The target is the IIA subunit of a lactose/cellobiose transporter of the phosphotransferase system (PTS), from the bacterium Bombilactobacillus bombi; the sequence shown may be one domain of it. In bacteria, PTS proteins pass phosphate along a relay that drives sugar uptake.

Target sequence: MNDKLVSIAMNIILHAGDARKLISEAGDNIANLQLNKAEKKLQSAHESILLAHKAQTNLLQKEANGENIPYSILFNHAQDTLMATTTEFNCTKQLIKLVKTFIKNKQEEDIK

The site lies mostly on helices. One stretch offers Asp3, Val6, Ser7, Met10, Ile13, Leu14, Gly17, Asp18 and Lys21; another offers Ile73, Leu74, His77 and Thr81, with Ser72 in a loop beside it. The surface is therefore a greasy strip with polar and charged residues around it.

The binder is a nanobody, a single antibody domain that reaches its target mainly through three loops, CDR1 to CDR3. Residues are counted straight along the chain, not by an antibody numbering scheme.

Starting binder: EVQLVESGGGLVQAGGSLRLSCVASGITLKGGLNAWYRQPPGNERDWVATIFRGIEFLADSVKGRFTVSRDNAKNTLYLQMNSLEPEDTATYYCWDFKESIWGQGTLVTVSS

The predicted pose of the binder on its target:
Amino acid sequence: MNDKLVSIAMNIILHAGDARKLISEAGDNIANLQLNKAEKKLQSAHESILLAHKAQTNLLQKEANGENIPYSILFNHAQDTLMATTTEFNCTKQLIKLVKTFIKNKQEEDIK
Amino acid sequence: EVQLVESGGGLVQAGGSLRLSCVASGITLKGGLNAWYRQPPGNERDWVATIFRGIEFLADSVKGRFTVSRDNAKNTLYLQMNSLEPEDTATYYCWDFKESIWGQGTLVTVSS
Repeated sequence: MNDKLVSIAMNIILHAGDARKLISEAGDNIANLQLNKAEKKLQSAHESILLAHKAQTNLLQKEANGENIPYSILFNHAQDTLMATTTEFNCTKQLIKLVKTFIKNKQEEDIK
Repeated sequence: EVQLVESGGGLVQAGGSLRLSCVASGITLKGGLNAWYRQPPGNERDWVATIFRGIEFLADSVKGRFTVSRDNAKNTLYLQMNSLEPEDTATYYCWDFKESIWGQGTLVTVSS
């Protein structure tokens, strides 16, 4: 078994976990209409996602160069976890956009 | 409040055994991914063991000597450490993926 692959999987899982916590906190900020705080949390979450992707990119380049990359179910789970986290990130970004639009429309209505 | 509390560390002679515990409160460990990490003095935190869906994953440096388990009824994660070596000296941390939180750590010192 490739020892490094399991360690890379745990690194991906760790960074994905950090990102998910920050995304959840951003959601709490959105619920309280603290959109600037939510955006800062999402930026930090994005940095964690990028750290997880760095290891994936290195392995993809090795495979593209013809190296045999062994299969690991834990590594596959780590990649699925990262994909799910990235989806949560993108959905939360869309929620910020939606709430901003709603707030802007409400403020224009109240000024009238 | 979510909290992880490690215990069971101490001073042990090489060849000895210790059992670490990590009690969770505010979160249910059952069904989740939990891990042990260790930070040797002056070094980065290193992955040691993971339990996920009842399946144990171990770093190569501890295979055959350590086991990880979880008692879901007691909401407690365990690390059984046998045949301890001076290089196992570190502060040991438990980690939970769902909340991405660490315990405060428990120090293990292995004397020659």

In the starting model, the binder's Leu33 (CDR1), Trp47 (framework), Thr50, Phe52 and Phe57 (CDR2), and Trp95 and Phe97 (CDR3) cover the greasy strip. Ser100, also in CDR3, handles the polar end near the target's Asp18. Every structure and every binding outcome here is a computer estimate; nothing has been measured in the laboratory. Each mutant is compared with the parent, the best design so far.

Leu58Tyr is expected to leave the complex with the target essentially unchanged, so the parent stays. Position 58 is in CDR2, at the edge of the interface. Leucine has no steady target contact there, and tyrosine only just approaches the target's Asp3. A larger side chain probably matters little where there is so little to touch.

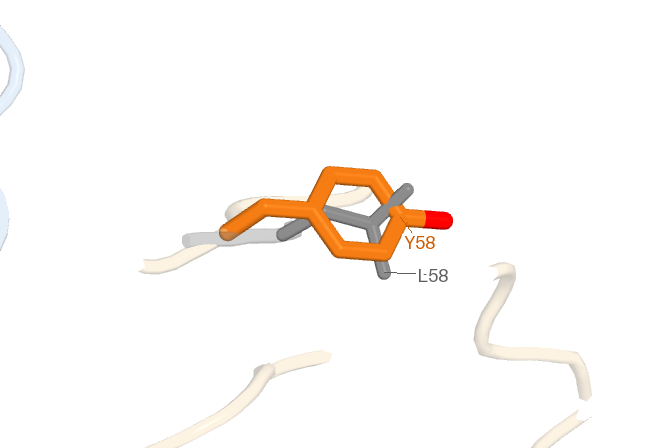
Leu58Tyr, with the old side chain in gray and the new one in orange; no target residue, which would be blue, is close enough to be drawn. Here and below, any dashes link polar atoms that lie close in one sampled model; the description keeps to bonds found in a majority of the models.

From what the model says, Leu33Met likely has no real effect on binding, and the parent stays. In CDR1, Leu33 rests against the target's Ile13; methionine keeps that contact and adds Met10. One flexible, greasy side chain replaces another, which probably explains the near tie.

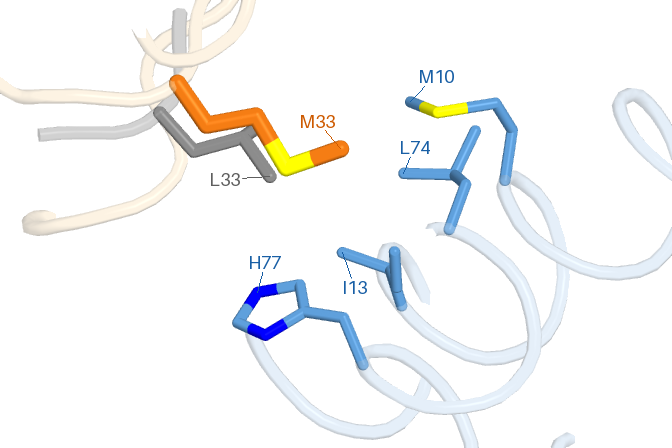
Leu33Met beside the target's Met10, Ile13, Leu74 and His77.

The binder with Trp95Phe + Ser100Ala is predicted to underperform the parent, which is kept. Both positions are in CDR3. Trp95 covers the target's Ile13 and Leu14, while Ser100 touches Gly17 and Lys21 and hydrogen-bonds to Asp18. The model places neither new side chain reliably. Alanine has no hydroxyl to replace that hydrogen bond, and phenylalanine is smaller than tryptophan; either loss could contribute, and this mutant cannot separate them.

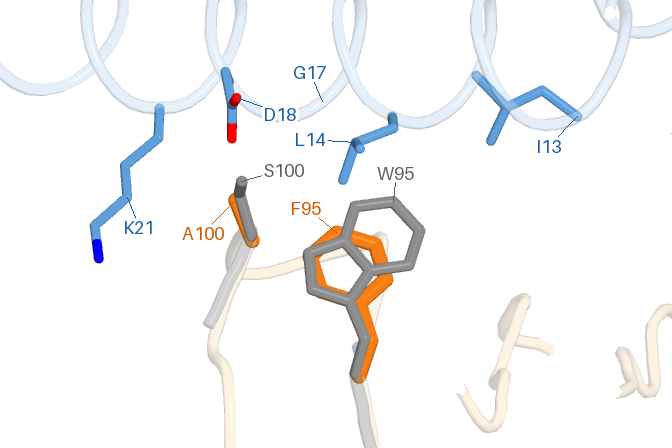
Trp95Phe and Ser100Ala, laid onto the earlier design's pose, near the target's Ile13, Leu14, Gly17, Asp18 and Lys21.

In the Ser100Leu mutant, recognition of the target is predicted to be poorer, and the parent stays. The serine's contacts with the target's Gly17, Lys21 and Asp18 have no dependable replacement, because the leucine's position is uncertain. Leucine is bulkier and cannot hydrogen-bond through its side chain, a likely handicap beside Asp18.

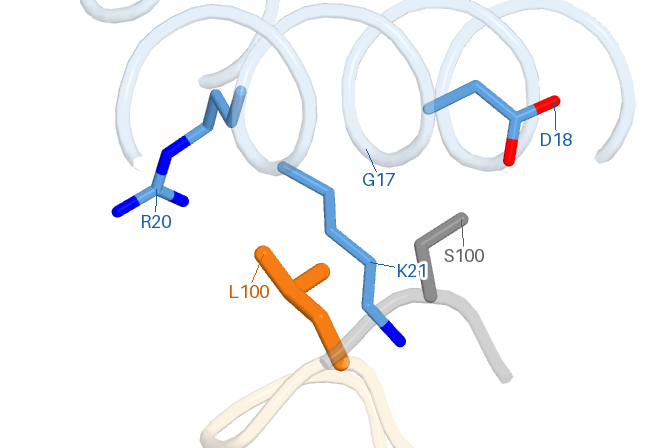
Ser100Leu near the target's Gly17, Asp18, Arg20 and Lys21.

Substitution set Thr50Val + Ser100Thr; predicted standing against the parent: about level, so the parent stays. In CDR2, Val50 keeps Thr50's contact with the target's Met10. In CDR3, Thr100 still touches Gly17 but trades the hydrogen bond to Asp18 for one to Arg20. Threonine keeps serine's hydroxyl, which may be why the pair is tolerated, although contacts elsewhere shift too.

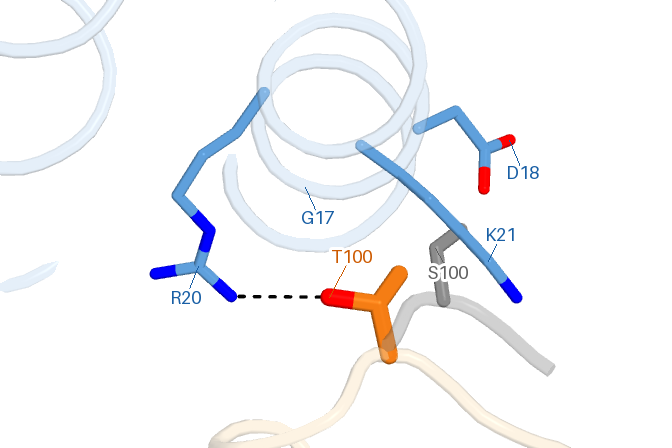
Ser100Thr near the target's Gly17, Asp18, Arg20 and Lys21.

Ala35Leu + Phe57Val is expected to weaken the complex with the target severely, and the parent stays. Ala35, in CDR1, sits at the margin of the target's Met10; Phe57, in CDR2, lies against Leu74. Neither replacement has a trustworthy position. Valine offers less greasy surface than phenylalanine, and leucine adds bulk at 35, but the blame cannot be divided.

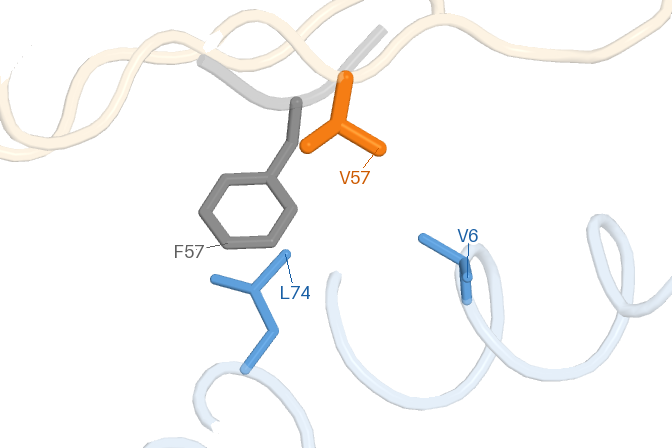
Phe57Val near the target's Val6 and Leu74.

From what the model says, Phe52Trp likely enhances binding, and this mutant becomes the new parent. In CDR2, Phe52 touches the target's His77; Trp52 holds that contact and reaches Leu74 as well. The larger aromatic surface plausibly accounts for the gain.

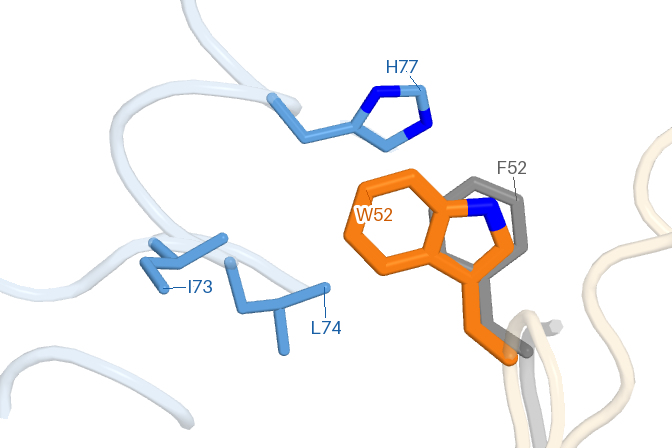
Phe52Trp beside the target's Ile73, Leu74 and His77.

The binder with Phe57Tyr + Ser100Arg is predicted to fall far short of the parent, which is retained. In this parent, Phe57 covers the target's Val6 and Leu74, and Ser100 touches Gly17 and Lys21 while hydrogen-bonding to Asp18. The model settles on no clear placement for either new residue. Arginine is much larger than serine and carries the same charge as nearby Arg20 and Lys21, a possible problem, but tyrosine's share is unknown.

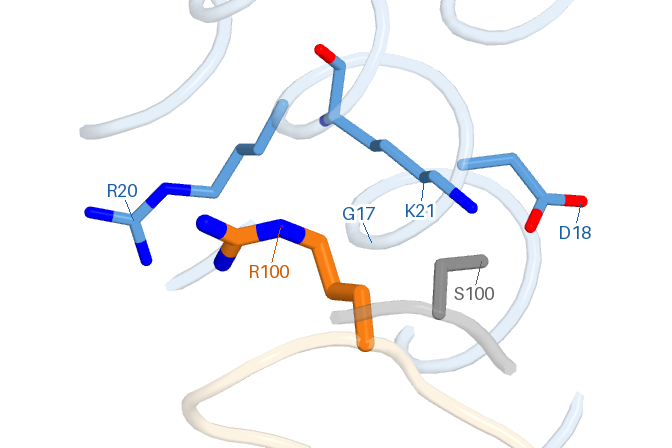
Ser100Arg near the target's Gly17, Asp18, Arg20 and Lys21.

In the Trp95Glu mutant, recognition of the target is predicted to be much poorer, and the parent stays. Trp95 normally lies over the target's Ile13 and Leu14. The glutamate cannot be positioned with confidence, and a negative charge is probably a bad substitute for a broad aromatic ring against two greasy residues.

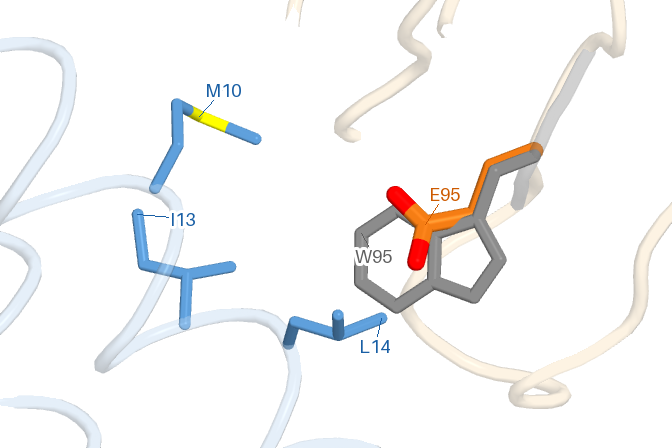
Trp95Glu, laid onto the earlier design's pose, near the target's Met10, Ile13 and Leu14.

Substitution Phe97Tyr; predicted standing against the parent: roughly equal, so the parent stays. In CDR3, Tyr97 keeps all of Phe97's contacts, with the target's Ile13, Gly17, Arg20 and Thr81, and adds a side-chain hydrogen bond to Arg20. The ring is preserved, which fits the tie, but the extra hydrogen bond brings no clear predicted benefit.

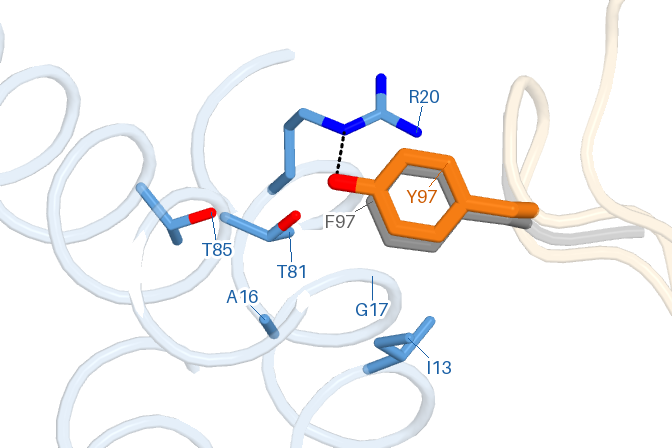
Phe97Tyr among the target's Ile13, Ala16, Gly17, Arg20, Thr81 and Thr85.

Trp52Arg is expected to weaken the complex with the target, and the parent stays. Arg52 still touches the target's His77 and hydrogen-bonds to it, but the contact with Leu74 disappears. A charged, non-aromatic side chain probably cannot repay the greasy surface that tryptophan supplied.

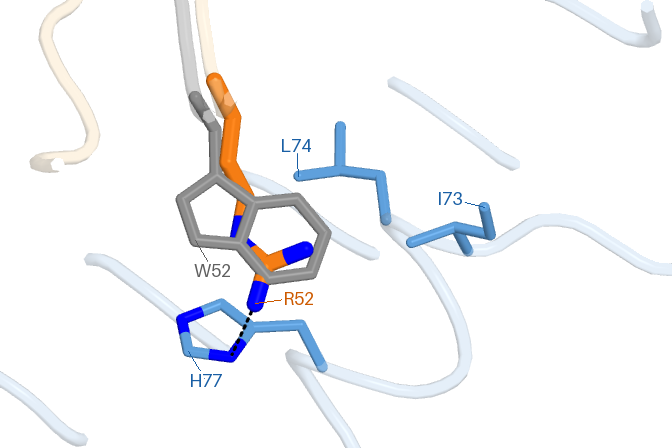
Trp52Arg beside the target's Ile73, Leu74 and His77.

From what the model says, Phe57Leu + Phe97Leu likely diminishes binding, and the parent stays. Leu57 keeps the target's Leu74 but loses Val6; Leu97 keeps Ile13 but loses Gly17, Arg20 and Thr81. Leucine is smaller than phenylalanine, so reduced coverage is a reasonable explanation, with no way to tell which position costs more.

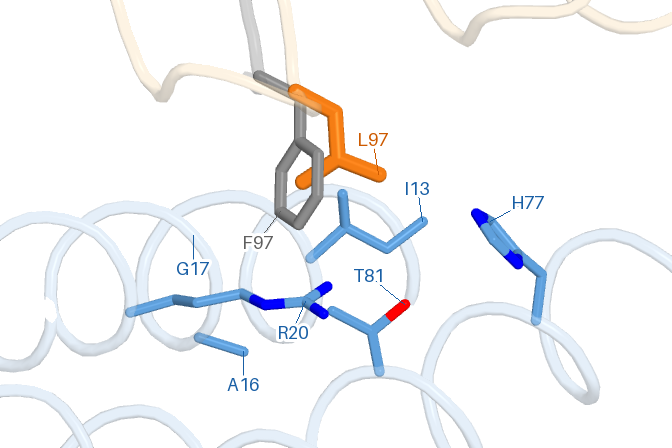
Phe97Leu among the target's Ile13, Ala16, Gly17, Arg20, His77 and Thr81.

The binder with Leu58Val + Phe97Met is predicted to underperform the parent, which remains in place. Val58, like Leu58, only skirts the target's Asp3. Met97 retains Ile13 and Thr81 and gains His77, but gives up Gly17 and Arg20. The lost contacts may matter, though they do not settle the cause.

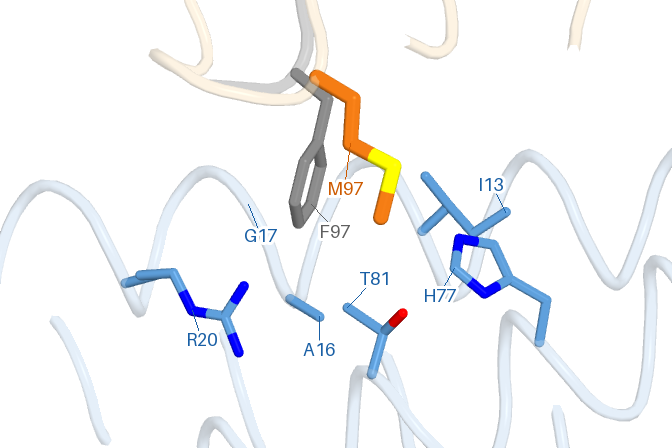
Phe97Met among the target's Ile13, Ala16, Gly17, Arg20, His77 and Thr81.

In the Phe97Tyr + Ser100Gln mutant, recognition of the target is predicted to be poorer, and the parent stays. Tyr97 keeps the target's Ile13 and Thr81 and hydrogen-bonds to Arg20. Gln100 still touches Gly17 and Lys21 and hydrogen-bonds to the backbone of Asp18, but loses the bond to that residue's side chain. Since Phe97Tyr alone roughly ties with this same parent, the glutamine seems to be the costly addition, perhaps because it is larger than serine.

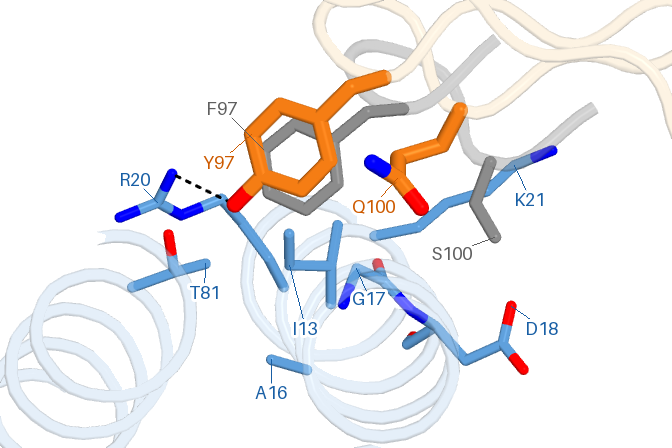
Phe97Tyr and Ser100Gln near the target's Ile13, Ala16, Gly17, Asp18, Arg20, Lys21 and Thr81.

Substitution Glu99Asp; predicted standing against the parent: about the same, so the parent stays. Glu99, in CDR3, is only marginally close to the target's Lys21, and so is Asp99. The negative charge is kept and the contact is slight either way, which probably explains the small effect.

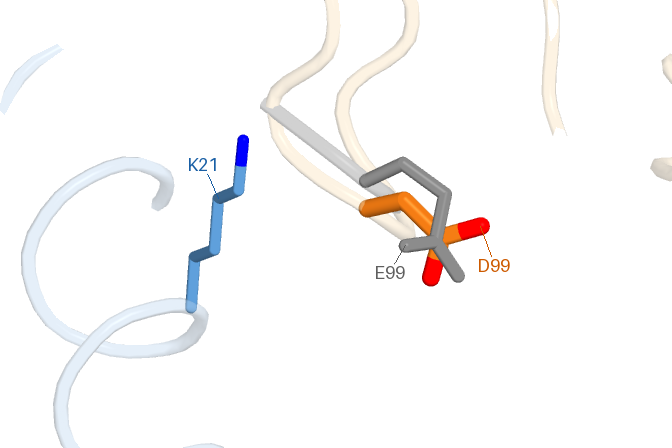
Glu99Asp near the target's Lys21.

Leu33Ser is expected to weaken the complex with the target drastically, and the parent stays. In this parent, Leu33 nestles against the target's Met10 and Ile13. Serine is small and polar, and its placement is unresolved. Greasy contact is probably what this position supplies, in keeping with the near tie for methionine.

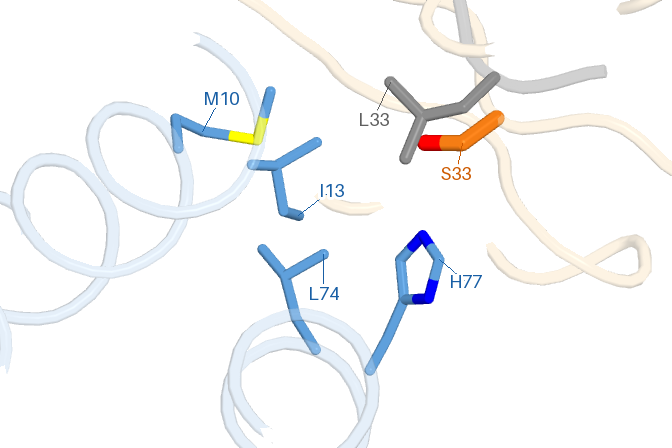
Leu33Ser near the target's Met10, Ile13, Leu74 and His77.

From what the model says, Leu58Tyr + Phe97Glu likely enhances binding, and this mutant becomes the new parent. Glu97 keeps contact with the target's Ile13 and now touches and hydrogen-bonds to His77, while giving up Gly17, Arg20 and Thr81. Tyr58 has no steady target contact. The new hydrogen bond is a plausible source of the gain. Leu58Tyr alone made little difference in the starting design, which points towards Glu97, but the parent has changed since then.

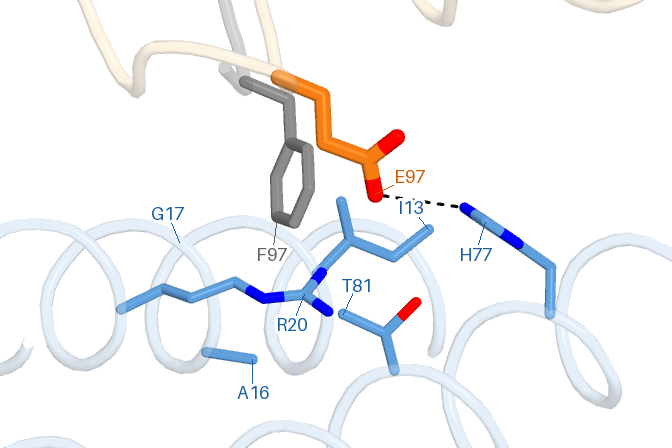
Phe97Glu among the target's Ile13, Ala16, Gly17, Arg20, His77 and Thr81.

The binder with Trp52Phe + Ile55Glu is predicted to outbind the parent, and it takes over as the new parent. Both positions are in CDR2. Phe52 keeps the target's Ile73 and His77 but drops Leu74, while Glu55 barely reaches Ile73. Leu33 regains Ile13. These modest changes do not clearly explain the improvement, and the two substitutions are not tested apart.

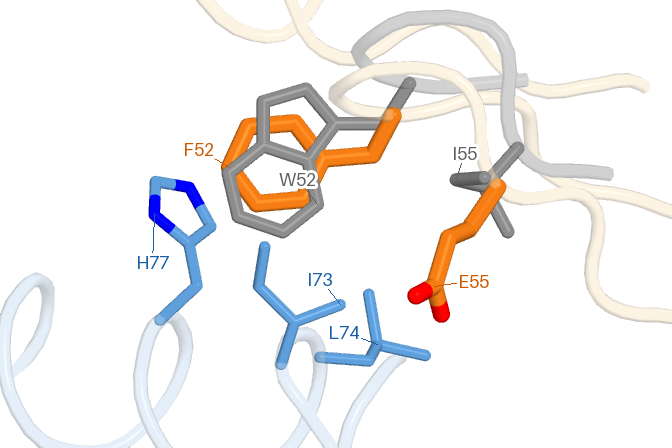
Trp52Phe and Ile55Glu near the target's Ile73, Leu74 and His77.

This last parent is the best design overall, predicted to be far better than the starting binder, with a predicted interface of moderate confidence. It differs from the start by Ile55Glu, Leu58Tyr and Phe97Glu; position 52 is phenylalanine again.

Final binder: EVQLVESGGGLVQAGGSLRLSCVASGITLKGGLNAWYRQPPGNERDWVATIFRGEEFYADSVKGRFTVSRDNAKNTLYLQMNSLEPEDTATYYCWDEKESIWGQGTLVTVSS

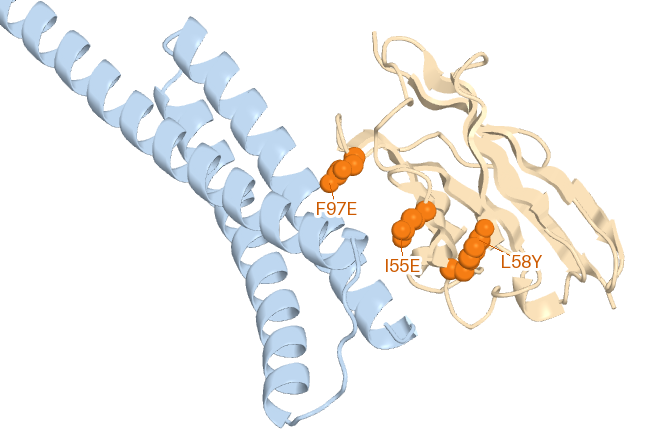
The whole final complex, with the target in pale blue, the binder in pale orange, and the side chains that differ from the start as orange spheres.

What does this target want from a binder? The predictions favor a greasy core with selected polar contacts. Position 33 needs a greasy side chain facing Met10 and Ile13: leucine and methionine serve, serine does not. Trp95 covers Ile13 and Leu14, and glutamate there is strongly disfavored; phenylalanine is tried only alongside Ser100Ala, so its own effect is open. Phe57 covers Val6 and Leu74, and every mutant that replaces it does worse, though always with a second substitution.

Position 52 favors an aromatic side chain near Ile73 and His77. Tryptophan and phenylalanine each appear in an improved design, whereas arginine is unfavorable. Position 97 is more permissive: tyrosine ties with phenylalanine, and glutamate, able to hydrogen-bond to His77, appears in a better pair. Leucine and methionine appear there only in weaker pairs.

At position 100, the predictions favor a small side chain with a hydroxyl, near Gly17, Asp18 and Lys21. Serine works and threonine is tolerated in a pair; leucine is unfavorable, glutamine appears costly, and alanine and arginine occur only in poorer pairs. Positions 55 and 58 lie at the edge, so the benefit of Glu55 and Tyr58 remains uncertain. In the final model, the framework also helps at Asp3, where the binder's Lys63 forms a salt bridge, although its Asp60 brings a like charge close by. Above all, avoid putting charge or small polar groups where the greasy strip needs cover, and avoid bulk where Ser100 fits.